The target was ferredoxin from the Bacillus cereus group.

Target sequence: MYTKVDKYTCIGCQICYSELPEIFASDPKGTAYVKLDDNKGTALIPIGWIELVKQEVNRCPVEAIKKDPDKPFS

Starting minibinder sequence: SSSSKAAKLRKLRKQVKKVKKIYNRRKREARRTGALTKEDEEMIEEFEENEEEMEPEERYKSLAKNTKMILNRLRQ

In silico complex, binder last:
């Protein structure tokens, strides 16, 4: 699984990086990003984190956290 | 099941409060800069009139949707 935050969709609500700080962090503007790959969406999420990341994808109130089961983001 | 549902509801209400804080901040910023049209202000007023009657999950998503609209205006 690959994941990234669409920074234009993120409203800065702090929920994802409060709930899963191992994967998500905030930039100086409060916009969420994936730490693993500097939000590029090109690093495979380790299998032990997949379900927790899926929970944050579903929890995001604006659906800013994108996922793809097979393809890295470009 | 009722105990687990109550815990989920309490957590959702906390998340609503977090989104509400961002909503209020962005609304103040947009009003300060004149970014909102009359139509935008009318939509916000109608939303706020109905907000407290919304189910928590609907309120959560509606606050976020309105916050996104405000942010899009600020980015113009």
């Amino acid at each position: 699984m690959y994941t990234k935050v669409d920074k234009y969709t993120c409203i800065g609500c702090q929920i994802c990086y409060s709930e899963l700080p191992e994967i998500f962090a905030s930039d100086p503007k409060g916009t969420a990003y994936v730490k693993l790959d500097d939000n590029k969406g090109t690093a495979l999420i380790p299998i032990g984190w997949i379900e927790l990341v899926k929970q944050e994808v579903n929890r995001c109130p604006v659906e800013a956290i994108k996922k793809d089961p097979d393809k890295p983001f470009s | 099941s009722s105990s687990s549902k109550a815990a989920k509801l309490r957590k959702l209400r906390k998340q609503v409060k977090k989104v509400k804080k961002i909503y209020n901040r962005r609304k103040r910023e947009a009003r300060r800069t004149g970014a909102l049209t009359k139509e935008d202000e009318e939509m916000i007023e109608e939303f706020e009139e109905n907000e407290e009657e919304m189910e928590p999950e609907e309120r959560y998503k509606s606050l976020a949707k309105n916050t996104k609209m405000i942010l899009n205006r600020l980015r113009q």

All structures and outcomes here were computed rather than measured, so every effect on binding is a prediction.

## Design 1: positions 61 and 68

Changing the binder's lysine 61 to arginine and lysine 68 to methionine was predicted to be deleterious. Both sat on helix 3. Lys61 had only grazed target Pro61, whereas arginine hydrogen-bonded to the backbone of target Asn58 and Cys60. Met68 kept the lysine's contact with target Thr9 and added Ile11 and Val62. Binder Ile22, however, lost its contact with target Gly12, so the local gains may have cost some fit elsewhere. The starting design remained the parent.

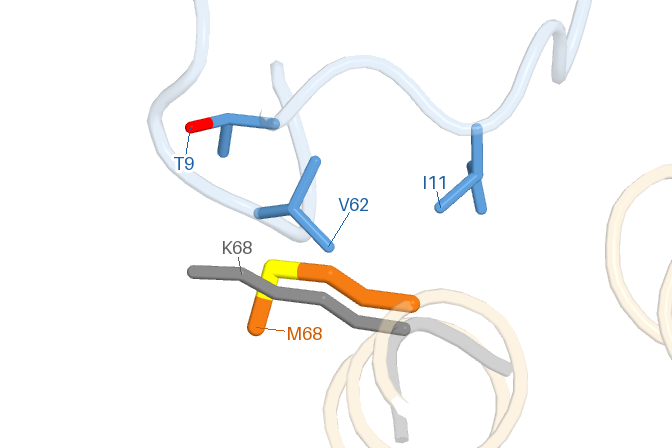
Lysine 68 to methionine, with the old side chain in gray, the new one in orange and target Thr9, Ile11 and Val62 in blue. These views use one predicted model apiece and draw its polar contacts as dashes; the description keeps to bonds found in a majority of the models.

## Design 2: positions 11 and 71

With lysine 11 changed to methionine and leucine 71 to methionine, the design came out far behind in the prediction. In the parent, Lys11 on helix 1 formed a salt bridge with target Glu19, although it also lay near the positive Arg59. Leu71 on helix 3 rested against target Ile11. The variant could not be placed reliably on the target, leaving it unclear whether the lost charge or the altered hydrophobic shape mattered more.

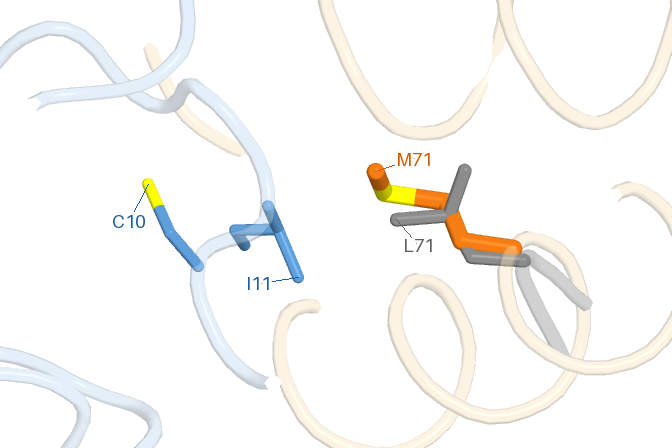
Leucine 71 to methionine, beside target Cys10 and Ile11.

## Design 3: positions 15 and 21

Substituting glutamine 15 to aspartate and lysine 21 to arginine, both on helix 1, was predicted to be beneficial. Gln15 had lain against target Ile15 and Arg59. Aspartate kept the Ile15 contact and formed a salt bridge with Arg59, supplying the opposite charge that glutamine lacked. Arg21 hydrogen-bonded to target Gln14, where lysine had found no lasting partner. Meanwhile, binder Lys11 traded its Glu19 salt bridge for contact with Arg59. Either new polar interaction could have helped, and this design became the parent.

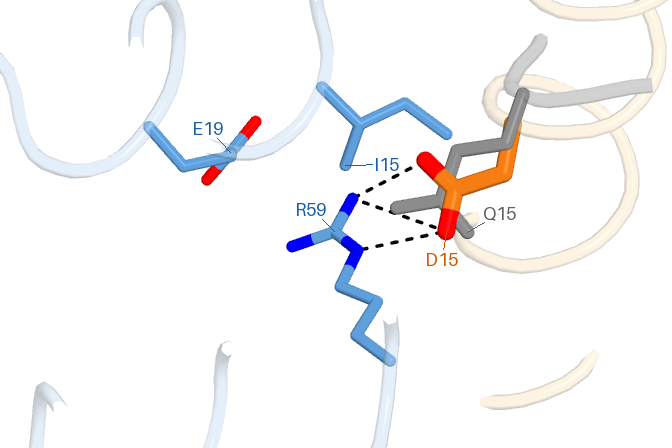
Glutamine 15 to aspartate, among target Ile15, Glu19 and Arg59.

## Design 4: positions 19 and 60

Valine 19 to phenylalanine, together with tyrosine 60 to histidine, ranked far lower than the parent. Val19 on helix 1 had lightly brushed target Ile11, Cys13, Ile15 and Pro61. Tyr60 on helix 3 had covered target Ile15 and Pro61 and hydrogen-bonded to the backbone of Arg59. No dependable complex emerged for the variant. Phenylalanine may have been too large for a site bordered by so many residues, although the histidine could also have contributed.

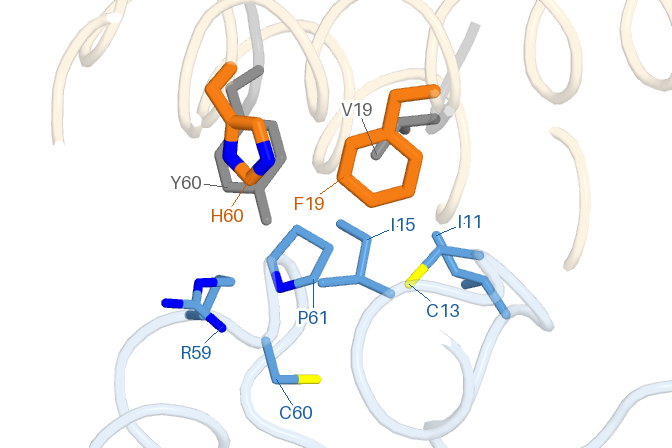
Valine 19 to phenylalanine and tyrosine 60 to histidine, with target Ile11, Cys13, Ile15, Arg59, Cys60 and Pro61.

## Design 5: positions 60 and 67

The pairing of tyrosine 60 to leucine and threonine 67 to isoleucine was predicted to be strongly deleterious. Leu60 still met target Pro61 but lost the tyrosine's Ile15 contact and its hydrogen bond to the Arg59 backbone. Ile67, also on helix 3, touched target Ile11 as threonine had. Binder Lys18 lost contact with Ile15 too. The visible losses centered on target Ile15, but this comparison could not assign them or the outcome to one substitution.

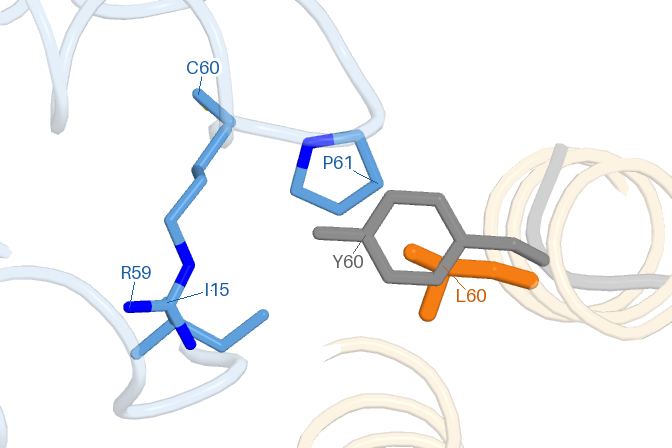
Tyrosine 60 to leucine, near target Ile15, Arg59, Cys60 and Pro61.

## Design 6: positions 21 and 68

Arginine 21 to serine and lysine 68 to serine were together predicted to be neutral. Ser21 gave up the hydrogen bond to target Gln14, and Ser68 lost the contact with target Thr9, only skimming Ile11. Neither long side chain therefore seemed essential. This hinted that the aspartate had mattered more than the arginine in design 3, which remained the parent.

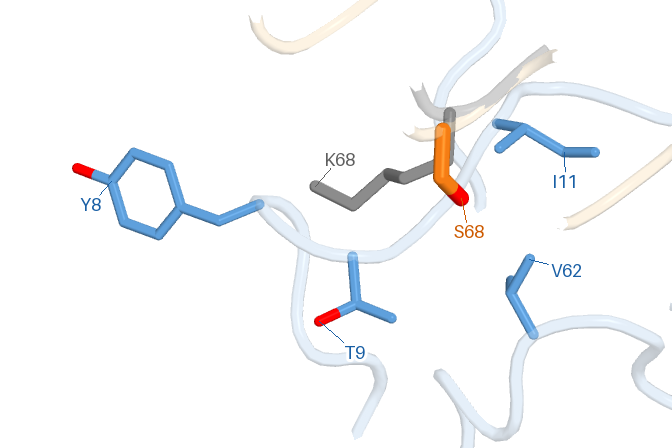
Lysine 68 to serine, with target Tyr8, Thr9, Ile11 and Val62.

## Design 7: positions 18 and 72

A design carrying lysine 18 to alanine and asparagine 72 to aspartate came out ahead in the prediction. On helix 1, alanine preserved the lysine's contact with target Ile15. On helix 3, position 72 stayed at the fringe of target Tyr8. These unchanged contacts did not explain the gain. A methyl group might suit a hydrophobic neighbor better than a flexible, charged chain, but both substitutions also made the binder less positive. Both passed into the new parent.

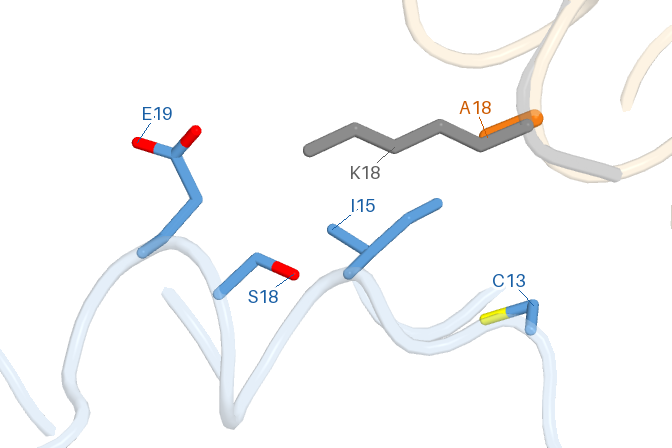
Lysine 18 to alanine, near target Cys13, Ile15, Ser18 and Glu19.

## Design 8: positions 15 and 71

Changing aspartate 15 to threonine and leucine 71 to isoleucine ranked the design much lower, and its placement on the target was uncertain. Threonine lacked the charge that had paired Asp15 with target Arg59. Isoleucine was as hydrophobic as the leucine that had met target Ile11, but it branches closer to the backbone, which alters its fit and is less favorable in a helix. Either difference could have contributed.

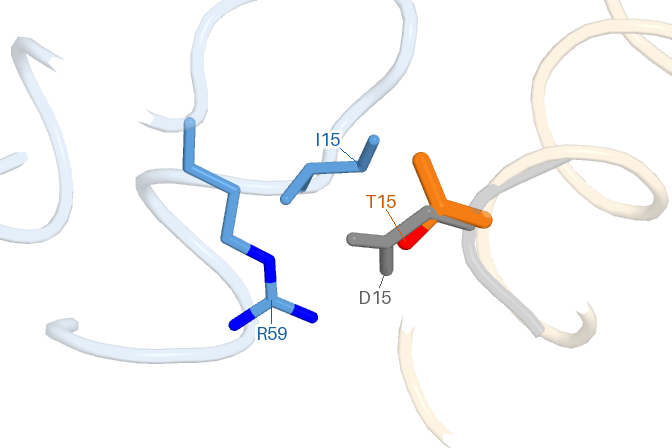
Aspartate 15 to threonine, with the variant overlaid on the parent's pose beside target Ile15 and Arg59.

## Design 9: positions 18 and 26

Alanine 18 to leucine, combined with arginine 26 to leucine, fell far behind in the prediction. Despite its size, Leu18 made only glancing contact with target Cys13 and Ile15, whereas alanine had sat against Ile15. Farther along helix 1, Arg26 had hydrogen-bonded to the backbone of target Ile11. Leucine's side chain cannot donate such a bond, and it found no stable partner. Added hydrophobicity thus brought poorer contacts at both sites.

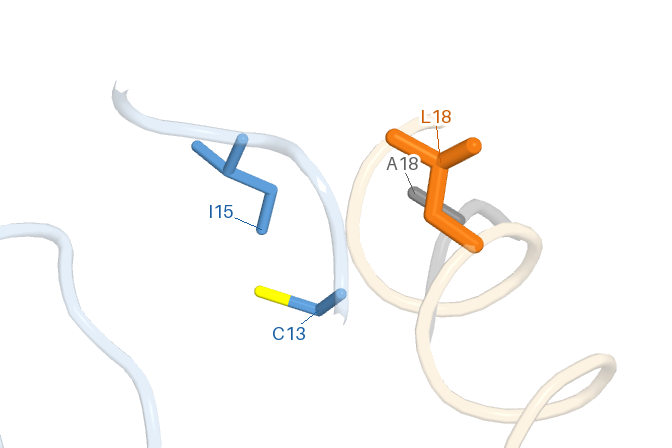
Alanine 18 to leucine, beside target Cys13 and Ile15.

## Design 10: positions 18 and 64

The substitutions alanine 18 to leucine and alanine 64 to phenylalanine were predicted to be highly deleterious. In the parent, Ala18 met target Ile15, and Ala64 on helix 3 met target Pro61. The variant had no trustworthy binding position. Contact through a lone methyl group implies that a helix lies close to the target, so these bulky replacements may have obstructed its approach.

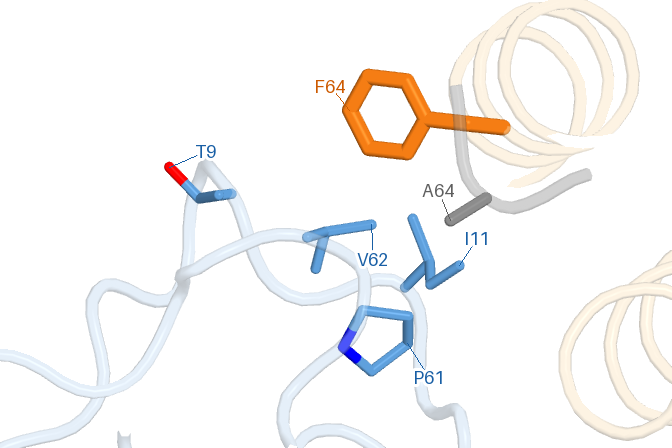
Alanine 64 to phenylalanine, with target Thr9, Ile11, Pro61 and Val62.

## Design 11: positions 15 and 60

With aspartate 15 changed to tyrosine and tyrosine 60 to aspartate, the design ranked far lower and yielded no reliable complex. The exchange preserved composition but removed the charge that had paired with target Arg59. It also put a carboxylate where a ring had covered target Ile15 and Pro61. Burying a charge against nonpolar groups is costly, so both positions may have been mismatched.

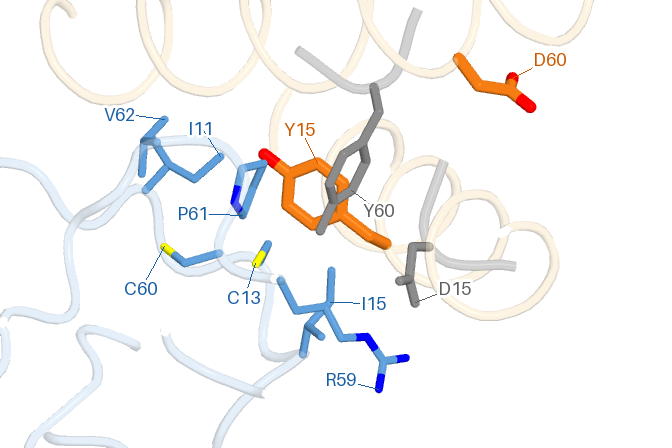
Aspartate 15 to tyrosine and tyrosine 60 to aspartate, overlaid on the parent's pose with target Ile11, Cys13, Ile15, Arg59, Cys60, Pro61 and Val62.

## Design 12: positions 68 and 75

Lysine 68 to leucine and arginine 75 to leucine left the design behind in the prediction. Leu68 retained the contacts that lysine made in this parent with target Thr9 and Ile11. Near the end of helix 3, Arg75 had lain against target Tyr8 and hydrogen-bonded to the backbone of Lys7 and Tyr8, and leucine kept none of this. Losing that polar anchor was the likelier cause.

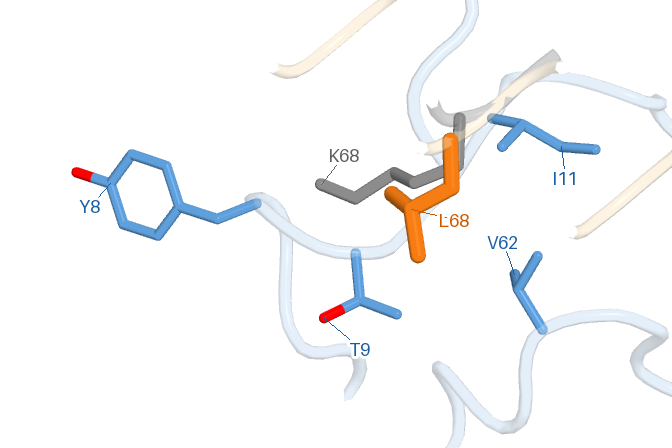
Lysine 68 to leucine, among target Tyr8, Thr9, Ile11 and Val62.

## Design 13: positions 25 and 67

Changing arginine 25 to lysine and threonine 67 to valine was predicted to be strongly deleterious. Arg25 on helix 1 had only brushed target Gln14, and lysine made no persistent contact. Val67 met target Ile11 just as threonine had. These small contact changes did not account for so large a drop. Valine resembles threonine in shape but lacks its hydroxyl, as did the isoleucine in design 5, so that group may have mattered.

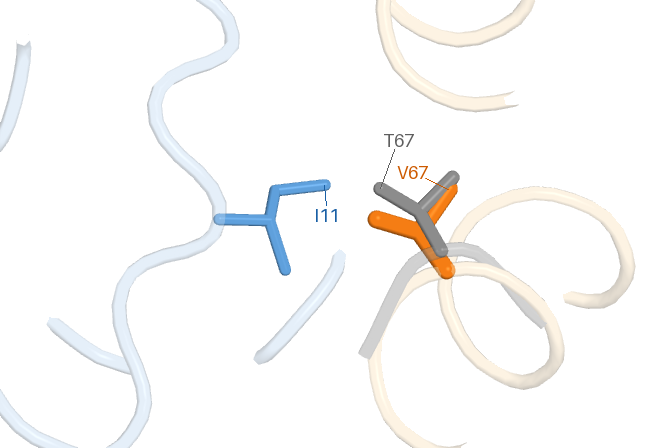
Threonine 67 to valine, next to target Ile11.

## Design 14: positions 14 and 71

Lysine 14 to asparagine, paired with leucine 71 to histidine, ranked well below the parent, a large predicted loss. Asn14 on helix 1 gave up a marginal contact with target Glu19. His71 stayed against target Ile11 and added a hydrogen bond to the Cys10 backbone. That bond did not rescue the design, perhaps because a flat, polar ring complemented Ile11 less well than leucine's shape did.

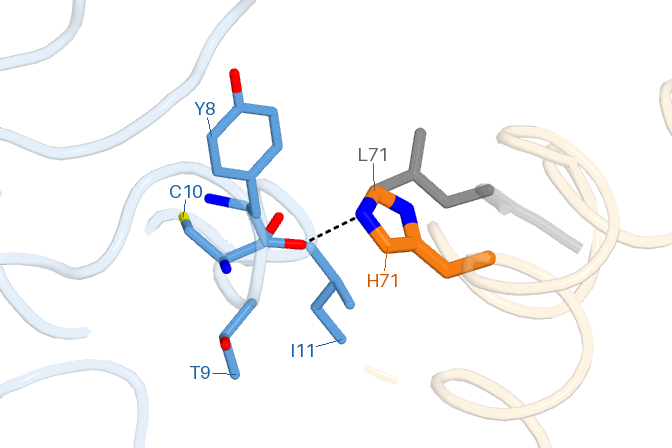
Leucine 71 to histidine, with target Tyr8, Thr9, Cys10 and Ile11.

## Design 15: positions 60 and 64

The design with tyrosine 60 to phenylalanine and alanine 64 to tryptophan came out far behind in the prediction, without a credible docked arrangement. Phenylalanine kept a ring but lacked the hydroxyl available for hydrogen bonding to the backbone of target Arg59. Tryptophan put the largest side chain where alanine had met target Pro61. As in design 10, crowding at position 64 was plausible, though not tested alone.

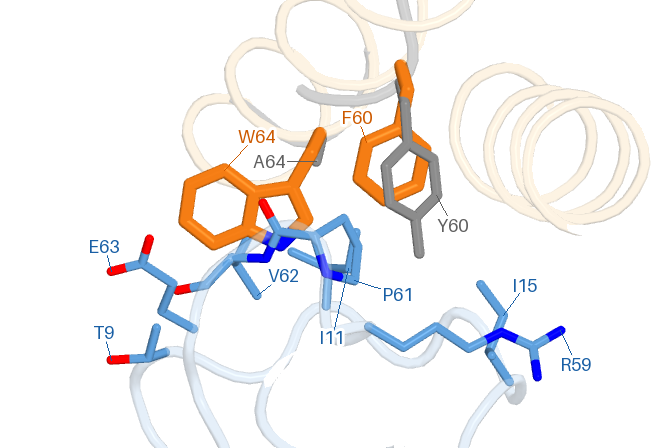
Alanine 64 to tryptophan and tyrosine 60 to phenylalanine, overlaid on the parent's pose with target Thr9, Ile11, Ile15, Arg59, Pro61, Val62 and Glu63.

## Design 16: positions 22 and 46

Isoleucine 22 to valine and glutamate 46 to aspartate together ranked higher in the prediction. Val22 on helix 1 kept all of isoleucine's contacts with target Ile11, Gly12 and Cys13. Position 46, on helix 2, had no consistent contact with the target before or after. The contacts left the gain unexplained, although the smaller valine might have settled more easily against this loop. This design became the parent.

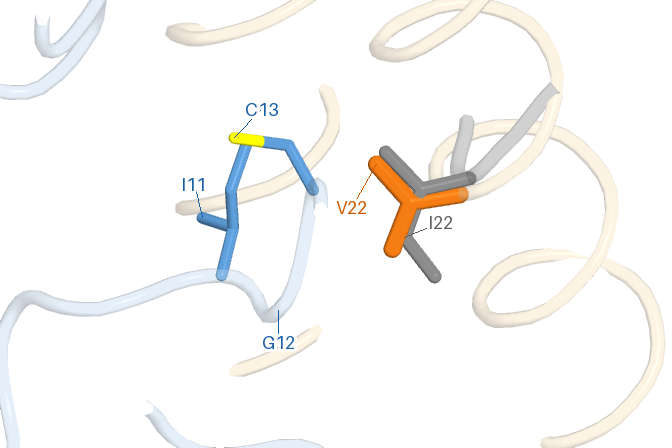
Isoleucine 22 to valine, against target Ile11, Gly12 and Cys13.

## Design 17: positions 60 and 67

Substituting tyrosine 60 to arginine and threonine 67 to tyrosine was predicted to be very deleterious. Arg60 kept the contact with target Pro61 and the hydrogen bond to the Arg59 backbone, but lost Ile15. Tyr67 touched target Ile11 and gained a hydrogen bond to its backbone. Elsewhere, binder Asp15 added contact with Arg59, but Val22 lost contact with Ile11, Arg26 lost its bond to that residue, and Lys68 left target Thr9. The large ring at position 67 may have displaced its neighbors from this loop.

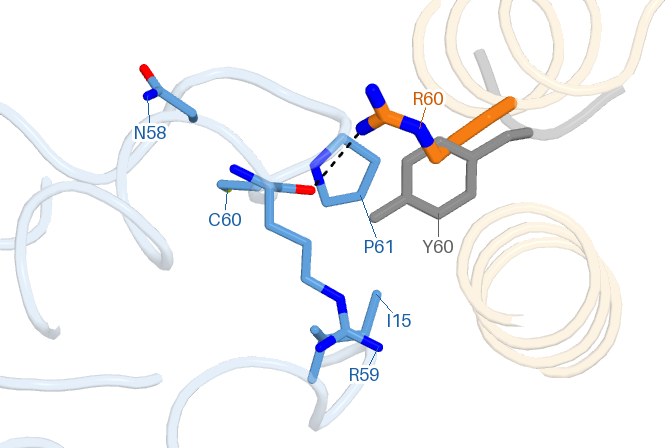
Tyrosine 60 to arginine, near target Ile15, Asn58, Arg59, Cys60 and Pro61.

## Design 18: positions 24 and 60

Asparagine 24 to glutamate with tyrosine 60 to leucine was predicted to be neutral. Position 24 on helix 1 made no sustained target contact in either form. Leu60 again kept target Pro61 while losing Ile15 and the hydrogen bond to the Arg59 backbone, so those two interactions appeared dispensable here. This cast suspicion on the isoleucine at position 67 in design 5, although the parents and accompanying substitutions differed. The parent was retained.

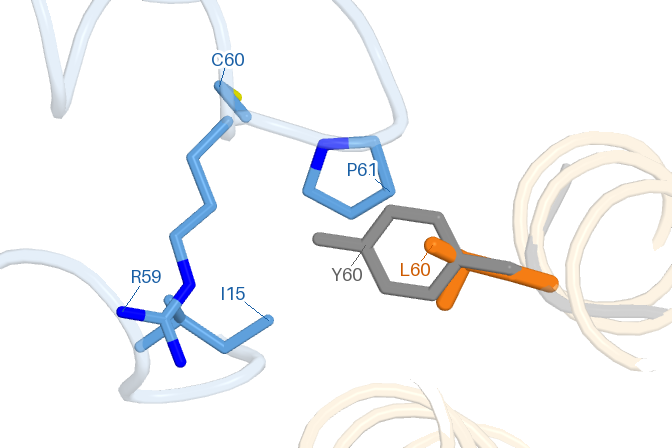
Tyrosine 60 to leucine, with target Ile15, Arg59, Cys60 and Pro61.

## The final design and the target's preferences

Design 16 was the best overall. It ranked far higher than the start in the prediction and had a confidently modeled interface. It carried Asp15 and Arg21 from design 3, Ala18 and Asp72 from design 7, and its own Val22 and Asp46.

Final sequence: SSSSKAAKLRKLRKDVKAVKRVYNRRKREARRTGALTKEDEEMIEDFEENEEEMEPEERYKSLAKNTKMILDRLRQ

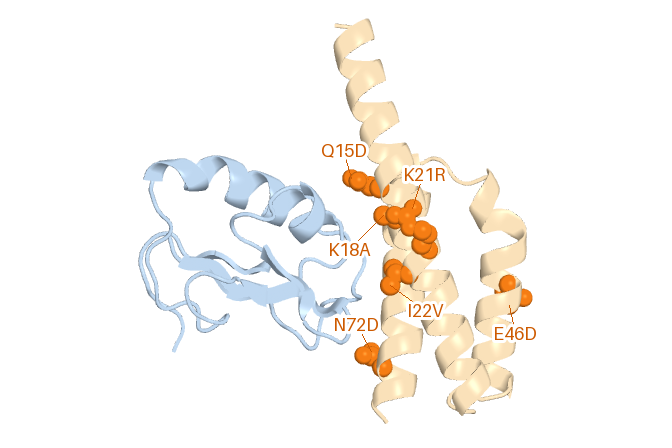
The final complex, with the target in pale blue, the binder in pale orange and side chains that differ from the start as orange spheres.

The predictions favored a close fit of helices 1 and 3 around target Ile11, Ile15 and Pro61. On the binder, this meant compact side chains: Ala18 against Ile15, Val19 and Ala64 against Pro61, and Val22 along the loop from Ile11 to Cys13. Thr67 and Leu71 also met Ile11, and every design that replaced either ranked far lower, even with similar residues. Position 60 suited tyrosine, or leucine in one background, with both touching Pro61.

Around this center, the predictions favored a negative charge at binder position 15 for target Arg59, and arginines at 26 and 75 to hydrogen-bond with the target backbone at Ile11 and at Lys7 and Tyr8. Positions 21 and 68 tolerated serine.

Because substitutions came in pairs, these individual preferences remained inferences. The changes to avoid, by these predictions, were added bulk at positions 18, 19 and 64, replacement of Thr67 or Leu71, loss of the charge at 15, and leucine in place of either anchoring arginine.